# Fitting a nanobody to a mixed surface on a DUF370 protein

How can a binder cover a hydrophobic patch without stranding the charges beside it? Burying nonpolar side chains is generally favorable, but a polar group stripped of water needs a new partner. Our target, a DUF370 domain-containing protein from Bacillota, poses this problem at a site where methionine, valine and leucine lie among serine, threonine, lysine and arginine.

The binder is a 116-residue nanobody that reaches the site with its three variable loops, CDR1, CDR2 and CDR3. All structures and outcomes here are computed predictions, with no measured affinities behind them.

Target sequence: MFLHLGGDVSVSTKELIAILDMSLTARSGATGEYLKAIREDGLVKDVSGGSPKSIVITDGHVYLSAISPLTLKRRAECGGLPPEGMPEEEV

Starting nanobody: QVQLVESGGGLVQPGGRLRLSCAASGFTRVVLAYQWYRQSPGTERELVAAIPGSVPATDYGDSVKGRFTISRDNAKTTVYLEMNSLKPEDTATYYCSAEDISRDYWGRGTQVTVSS

Here is the predicted structure of the unmutated complex.
């Protein structure tokens, strides 16, 4: 199954490690050190159009998505599809 | 070319206030976070405050929580540090930093001295 991250980008849910809130970029700790290391390897991709809300960690890359962490977690739990009757446009 | 330019430092009495500014320019990639750090001679650099580039959350070092406020004006691409209730222990060189999706950038620093 694939999780849509915005734009033309989707990732396999089998490779999904974590969906994190962008607020974590202001927090110190192990998550911040991980992001620094991945960033220096060129593995961070912005797919949000410049206003990210989520950090999506996969086996290969880290994606910055404009879709909220809550929406992405719900979609990942539903096999990558939006929940029935819920709007897809999230802030 | 990315530039970070700090201003607003100076000499102030204990209990006083200062506002530091960091003018940021030249970024072509998403900025993950802006930070203020400080360093006194003979000590390690200390994180003072941080703000993400795109969401309103903030974080502070324990020694400044409740006294300092970080903020950002996206229209001017400027990051601020409001410093209230200043103490002699706040004396340091204050550095603006930013992280984009590739690397870190640092300003040259501005001196804050709190002394009677």
């Amino acid at each position: 199954m694939f999780l849509h991250l915005g734009g033309d980008v989707s990732v396999s849910t089998k490779e999904l490690i974590a969906i994190l809130d962008m607020s974590l970029t202001a927090r110190s700790g192990a998550t911040g050190e991980y992001l620094k290391a991945i960033r220096e390897d060129g593995l961070v991709k912005d797919v949000s159009g410049g206003s990210p809300k989520s950090i999506v960690i996969t086996d290969g890359h880290v994606y910055l998505s404009a879709i909220s962490p809550l929406t992405l977690k719900r979609r990942a739990e539903c096999g990558g599809l939006p929940p029935e009757g819920m709007p897809e446009e999230e802030v | 070319q990315v530039q970070l330019v700090e201003s607003g430092g100076g000499l102030v009495q204990p209990g006083g206030r200062l506002r530091l500014s960091c003018a940021a320019s030249g970024f072509t990639r998403v900025v993950l976070a802006y930070q203020w750090y400080r360093q006194s001679p003979g000590t390690e650099r200390e994180l003072v405050a941080a703000i993400p580039g795109s969401v309103p959350a903030t974080d502070y070092g324990d020694s400044v929580k409740g006294r300092f406020t970080i903020s950002r004006d996206n229209a001017k691409t400027t990051v601020y540090l409001e410093m209230n209730s200043l103490k002699p222990e706040d004396t340091a060189t204050y550095y603006c930093s930013a992280e984009d999706i590739s690397r870190d950038y640092w300003g040259r620093g501005t001196q804050v001295t709190v002394s009677s």

Numbering is sequential along each chain and follows no antibody scheme. Mutations are always in the binder, and each design is made from and compared with the parent, the best design so far.

## 1. p.Pro52Ser

Binder Pro52, in CDR2, rests against the target's helical Ser23 and Ala26. Replacing it with serine is predicted to strengthen binding, and this design becomes the parent. Ser52 hydrogen-bonds to target Thr25, while binder Ser54 loses contact with target Ser51. The gain probably comes from the new polar partnership, although removing proline also frees the backbone.

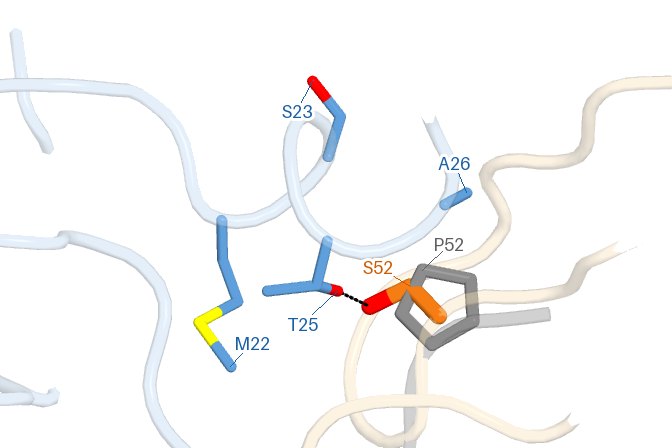
The p.Pro52Ser site near target Met22, Ser23, Thr25 and Ala26, with the old side chain gray, the new one orange and target residues blue. Here and below, any dashes link polar atoms that lie close in one sampled model; the discussion ignores those that don't recur across predictions.

## 2. p.Ser54Gly

Ser54 of CDR2 lies against the target's loop residue Pro52 and hydrogen-bonds to its backbone. With glycine here, predicted binding is essentially unchanged, and the parent stays. Gly54 only grazes target Met22 and Pro52. New contacts may compensate: binder Ser52 bonds to the target's Met22 backbone, and binder Leu32 and Val55 reach target Leu64 and Lys53, respectively.

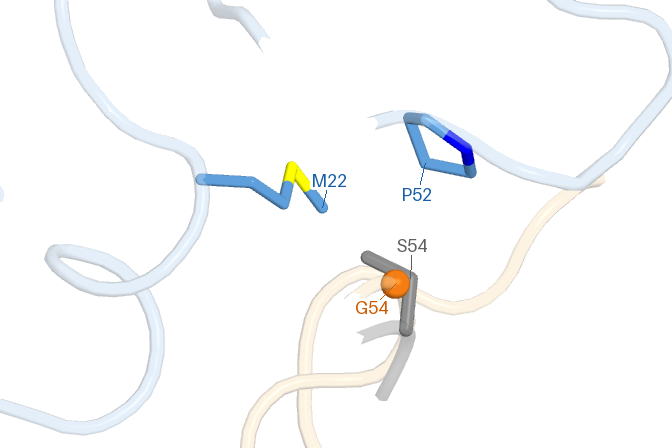
The p.Ser54Gly site with target Met22 and Pro52.

## 3. p.Ala57Tyr/p.Asp59Asn/p.Arg103Lys

In CDR2, Ala57 touches target Ser23, and Asp59 skims target residues Ala26 to Ser28. Arg103 of CDR3 brushes target Arg39. The triple mutant underperforms in silico and is dropped. Yet Tyr57 spreads over target Ser23, Ala26 and Arg27, hydrogen-bonding to the last, and Asn59 bonds to the target's Ala26 backbone. Lys103 stays peripheral. These added contacts do not explain the loss.

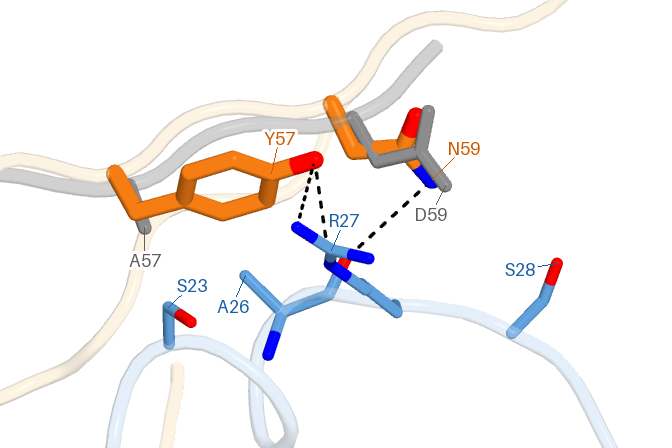
The p.Ala57Tyr and p.Asp59Asn sites with target Ser23, Ala26, Arg27 and Ser28.

## 4. p.Leu32Arg/p.Thr58Trp/p.Asp59Val

Leu32 of CDR1 contacts target Thr25 and bonds to it through the backbone, while Thr58 and Asp59 of CDR2 lightly touch the target around Ala26. The modelled interaction gets much weaker, and the parent is kept. No reliable binding arrangement emerges. Arginine may be ill suited to the largely nonpolar surroundings of position 32, but either accompanying mutation could be responsible.

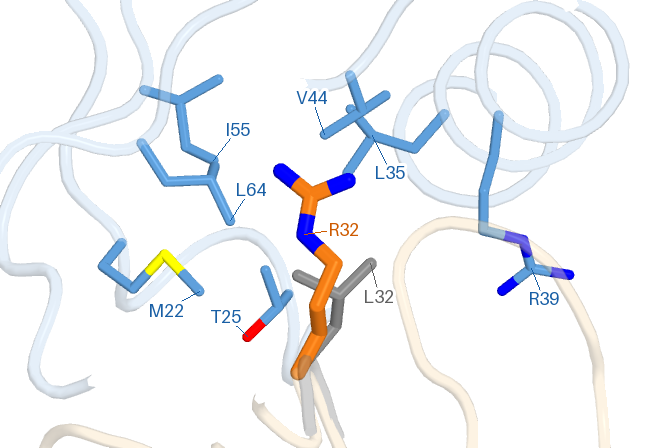
The p.Leu32Arg variant overlaid on the parent's pose, near target Met22, Thr25, Leu35 and Leu64.

## 5. p.Val30Gln/p.Leu32Ile/p.Asp104Trp

In CDR1, Val30 sits against target Asp46, Gly50 and Pro52, and Leu32 against target Thr25. Asp104 of CDR3 forms salt bridges with target Lys36 and Arg39. This variant is expected to be a far weaker binder and is discarded. Its position on the target is too uncertain to read contacts. Losing the carboxylate is a plausible cause, though the CDR1 changes may contribute.

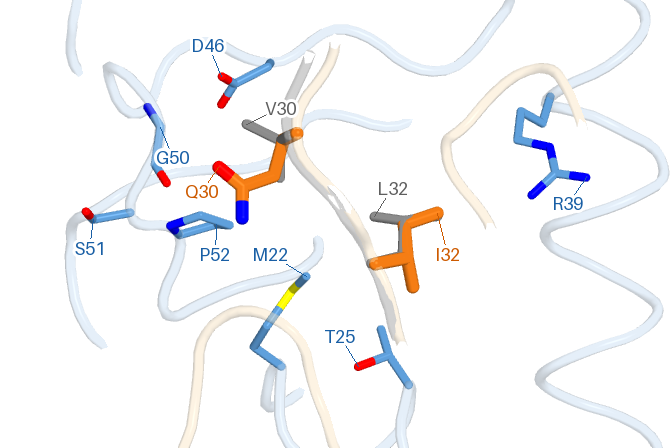
The p.Leu32Ile and p.Val30Gln sites overlaid on the parent's pose, near target Thr25, Asp46, Gly50 and Pro52.

## 6. p.Val30Leu/p.Ile51Ser/p.Asp59Asn

Binder Val30 meets target Asp46, Gly50 and Pro52, whereas Ile51 and Asp59 of CDR2 make only glancing contact around target Ala26. Predicted binding is sharply reduced, so the parent stands. The model cannot place this variant with confidence. Leucine might crowd the target's loop, or losing Ile51 might loosen the nanobody's own packing.

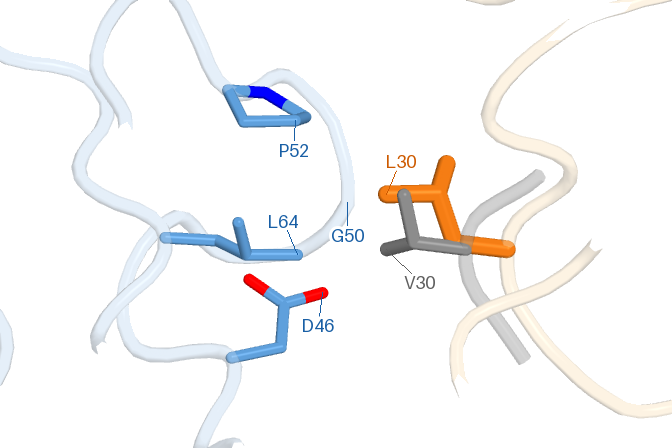
The p.Val30Leu site with target Asp46, Gly50, Pro52 and Leu64.

## 7. p.Ala33Val/p.Glu99Gln/p.Arg103Ser

Ala33 of CDR1 touches target Thr25. In CDR3, Glu99 forms a salt bridge with target Lys36, and Arg103 brushes target Arg39. The modelled interaction stays about as strong, and the parent is retained. Val33 keeps the Thr25 contact, while Gln99 and the Ser103 backbone hydrogen-bond to target Arg39. The salt bridge from position 99 therefore seems replaceable.

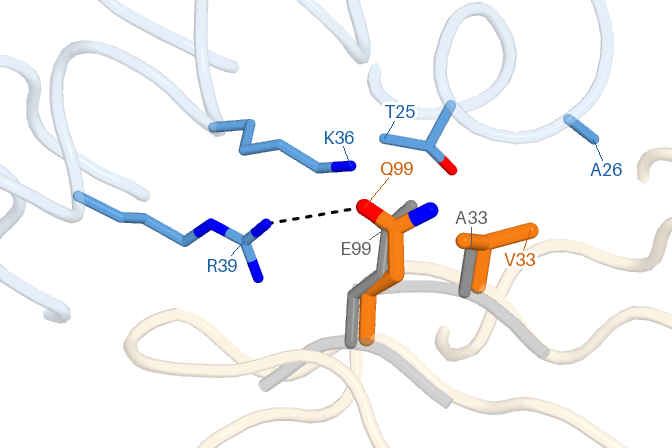
The p.Glu99Gln and p.Ala33Val sites with target Thr25, Ala26, Lys36 and Arg39.

## 8. p.Glu99Tyr/p.Ile101Leu/p.Ser102Thr

All three positions lie in CDR3: Glu99 pairs with target Lys36, Ile101 touches the target's strand residue Val44, and Ser102 grazes target Arg39. The combination outperforms in silico and becomes the parent.

Tyr99 lies against target Lys36, Leu101 spans target Val44 and Leu64, and the Thr102 backbone bonds to target Arg39. Elsewhere, binder Leu32 shifts its packing from target Thr25 to Met22, binder Val55 reaches target Lys53, and binder Asp104 nestles against target Lys36. Better nonpolar coverage, including lysine's hydrocarbon chain, may explain the gain, but no single mutation can take the credit.

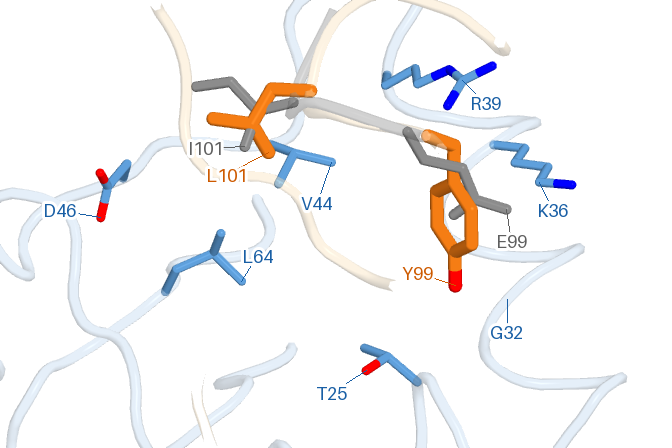
The p.Ile101Leu and p.Glu99Tyr sites with target Lys36, Arg39, Val44 and Leu64.

## 9. p.Ala50Ser/p.Tyr99Arg/p.Leu101Thr

Ala50 of CDR2 touches target Ala26, while binder Tyr99 covers target Lys36 and binder Leu101 covers target Val44 and Leu64. Together these mutations are predicted to weaken binding and are not kept. Ser50 adds a bond to the target's Ala26 backbone, but Arg99 brings positive charge near target Arg39, and Thr101 misses Leu64. Backbone bonds from binder Thr58 to target Arg27 and from binder Thr102 to target Arg39 also disappear. Repulsion and poorer packing probably outweigh the new bond.

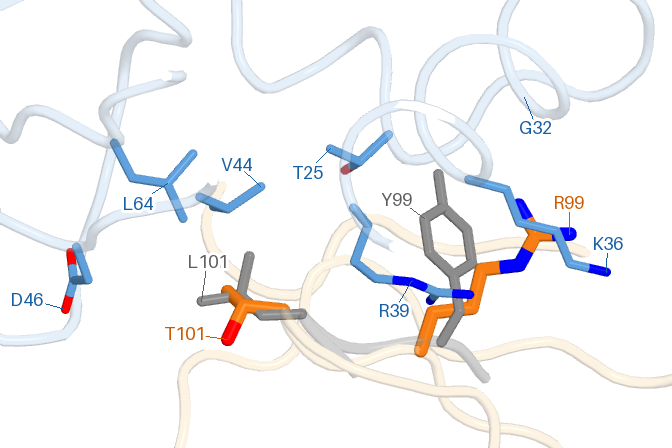
The p.Tyr99Arg and p.Leu101Thr sites with target Lys36, Arg39, Val44 and Leu64.

## 10. p.Tyr99Phe/p.Leu101Ile/p.Arg103Asp

In the parent's CDR3, Tyr99 meets target Lys36, Leu101 meets target Val44 and Leu64, and Arg103 skims target Arg39. The variant performs about equally in silico, leaving the parent in place. Phe99 contacts target Gly32 and Lys36, Ile101 keeps only Val44, and the Asp103 backbone bonds to Arg39. In this combination, neither the tyrosine hydroxyl nor the reach to Leu64 appears essential.

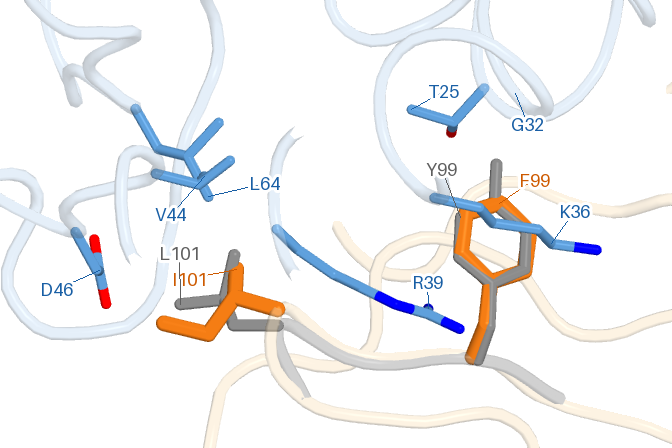
The p.Tyr99Phe and p.Leu101Ile sites with target Gly32, Lys36, Val44 and Leu64.

## 11. p.Ser54Gly

The mutation from design 2 returns on the current parent, where binder Ser54 still touches target Pro52 and bonds to its backbone. Here the modelled interaction gets much weaker, and serine stays. Gly54 again makes only slight contact, while binder Ser52 bonds to the target's Met22 backbone and binder Leu32 reaches target Leu35. The same bond is lost in both designs, so its loss alone cannot explain the difference. Tolerance for glycine apparently depends on the rest of the binder.

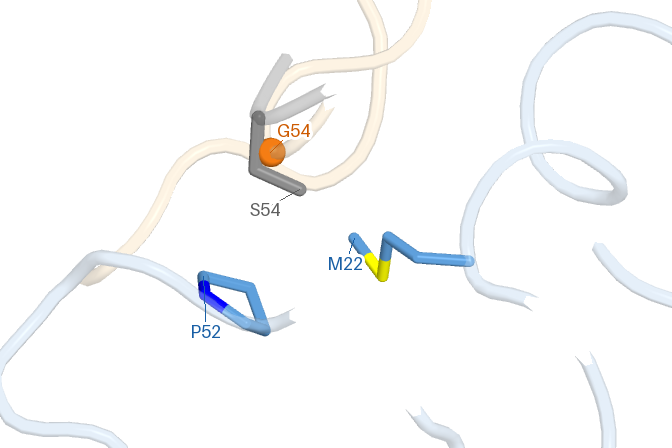
The p.Ser54Gly site beside target Met22 and Pro52.

## 12. p.Thr102Ile

Thr102 of CDR3 hydrogen-bonds through its backbone to target Arg39. Isoleucine is predicted to weaken binding greatly and is not adopted. Ile102 scarcely reaches Arg39. Although CDR1 gains contacts with target Thr25 and Leu64, binder Val55 leaves target Lys53 and binder Thr58 loses its bond to target Arg27. The larger, nonpolar side chain may reshape CDR3 and shift the whole binder.

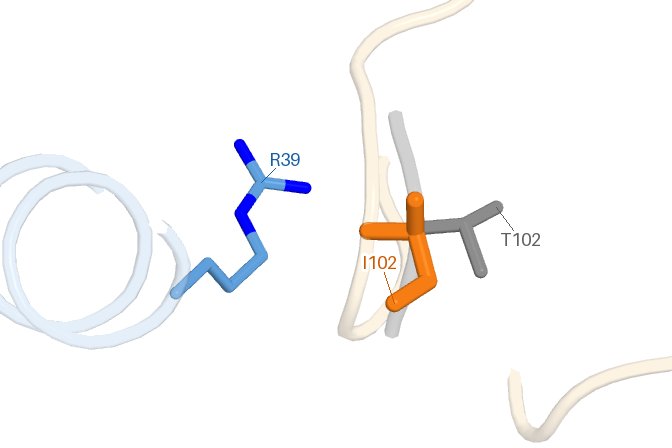
The p.Thr102Ile site with target Arg39.

## 13. p.Gly53Asp/p.Thr58Ser/p.Asp100Leu

Gly53 of CDR2 has no steady target contact. The backbones of binder Thr58 and Asp100 bond to target Arg27 and Arg39, respectively. This design underperforms badly in silico and is set aside. It yields no trustworthy complex to inspect. Replacing glycine may strain the loop, or leucine may suit the basic neighborhood less than aspartate, but the effects cannot be separated.

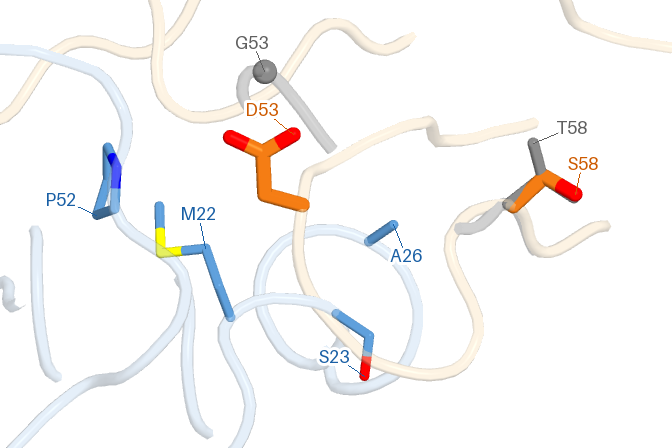
The p.Thr58Ser and p.Gly53Asp sites overlaid on the parent's pose, near target Met22, Ser23, Ala26 and Pro52.

## 14. p.Arg29Gly

Arg29 of CDR1 makes no lasting contact with the target. With glycine, predicted binding is improved, and this design becomes the parent. Gly29 makes no steady contact either, and both the binder's Leu32 contact with target Met22 and its Thr102 bond to target Arg39 disappear. Contacts do not explain the gain. Glycine may let CDR1 settle better, or less positive charge may help at this basic site.

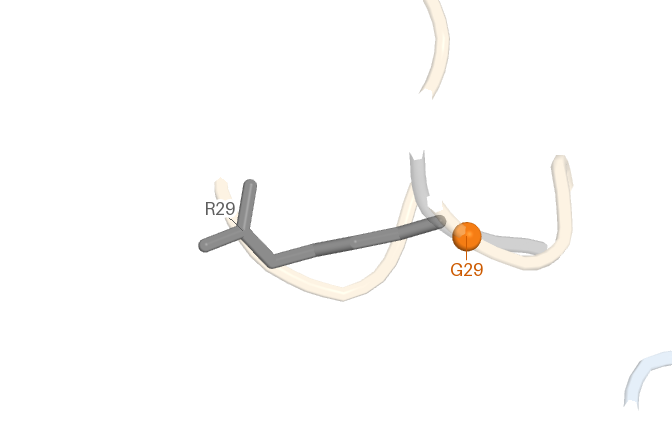
The p.Arg29Gly site, with no target residue close enough to be drawn.

## 15. p.Asp104Gln

Binder Asp104 lies against target Lys36 and forms salt bridges with both it and target Arg39. The glutamine variant is expected to be a much weaker binder, so aspartate stays. Gln104 hardly touches either residue, and binder Thr58 loses its bond to target Arg27. Binder Tyr99 reaches Arg39, evidently without compensating. A neutral amide probably cannot replace a carboxylate between positive charges, which also fits design 5.

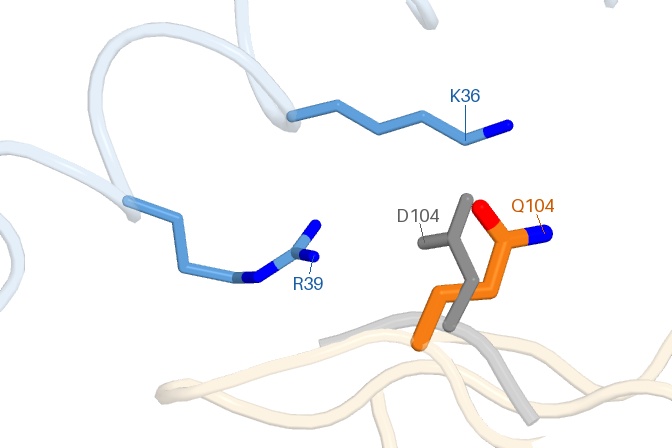
The p.Asp104Gln site with target Lys36 and Arg39.

## 16. p.Ala57Asn

Ala57 of CDR2 rests on target Ser23. Predicted binding falls steeply with asparagine, and the parent is kept. Asn57 still touches Ser23 and binder Leu47 reaches target Ser28, but binder Val55 and Thr58 lose their holds on target Lys53 and Arg27. A larger residue may displace CDR2 from the helix, a reading consistent with the tyrosine in design 3.

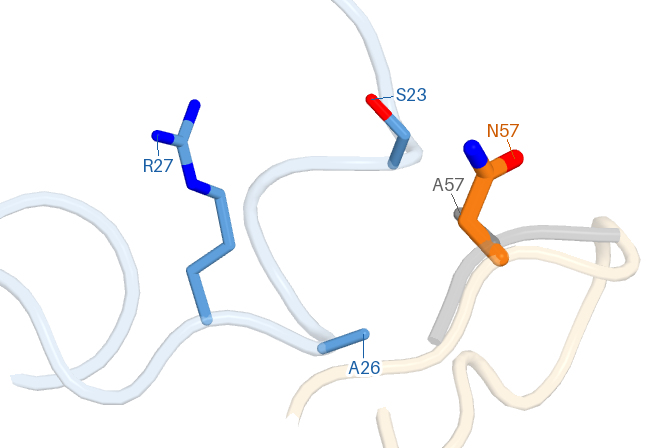
The p.Ala57Asn site with target Ser23, Ala26 and Arg27.

## 17. p.Leu101Gln

Leu101 of CDR3 covers target Val44 and Leu64. With glutamine, the modelled interaction gets weaker, and leucine stays. Gln101 keeps both contacts and even bonds to the Val44 backbone, while CDR1 gains contacts and binder Thr58 loses its bond to target Arg27. Dehydrating an amide against this nonpolar patch probably costs more than the new bond returns, echoing the threonine in design 9.

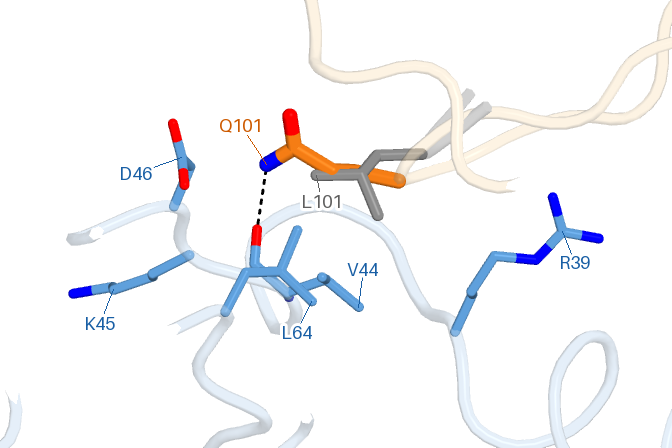
The p.Leu101Gln site with target Arg39, Val44, Asp46 and Leu64.

## What this target wants from a binder

The best overall is design 14, which carries p.Arg29Gly/p.Pro52Ser/p.Glu99Tyr/p.Ile101Leu/p.Ser102Thr. Its interface is modelled with confidence, and it is expected to be a far stronger binder than the starting nanobody.

Final sequence: QVQLVESGGGLVQPGGRLRLSCAASGFTGVVLAYQWYRQSPGTERELVAAISGSVPATDYGDSVKGRFTISRDNAKTTVYLEMNSLKPEDTATYYCSAYDLTRDYWGRGTQVTVSS

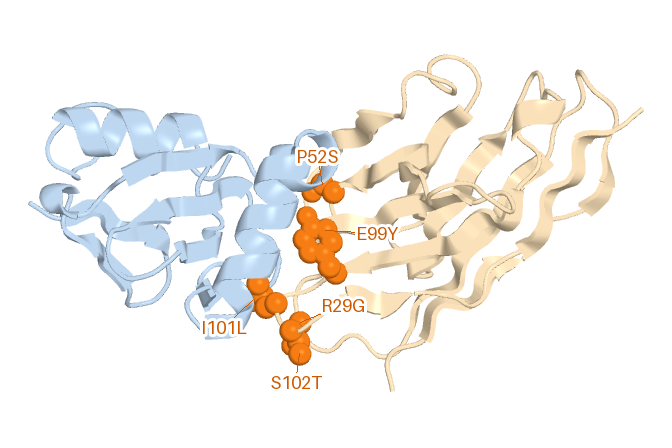
The final complex, with the target pale blue, the binder pale orange and side chains that differ from the start shown as orange spheres.

In CDR3, the predictions favor a carboxylate at position 104 to pair with target Lys36 and Arg39, and an aliphatic residue at 101 to cover target Val44 and, with leucine, Leu64. An aromatic ring suits 99, threonine is preferred to isoleucine at 102, and 103 appears tolerant.

In CDR2, they favor small side chains: serine at 52 for target Thr25, serine at 54 for the backbone of target Pro52, and alanine at 57 against target Ser23. The binder's Thr58 backbone bond to target Arg27 is worth preserving, since several weaker designs lose it. In CDR1, glycine is favored over arginine at 29. Val30 and Leu32 supply nonpolar contacts, though neither was mutated alone.

The predictions argue against neutralizing position 104, putting a polar side chain at 101 or enlarging 57, and more tentatively against positive charge at 99. They also favor judging each mutation in its current parent, because a change tolerated in one background can be costly in another.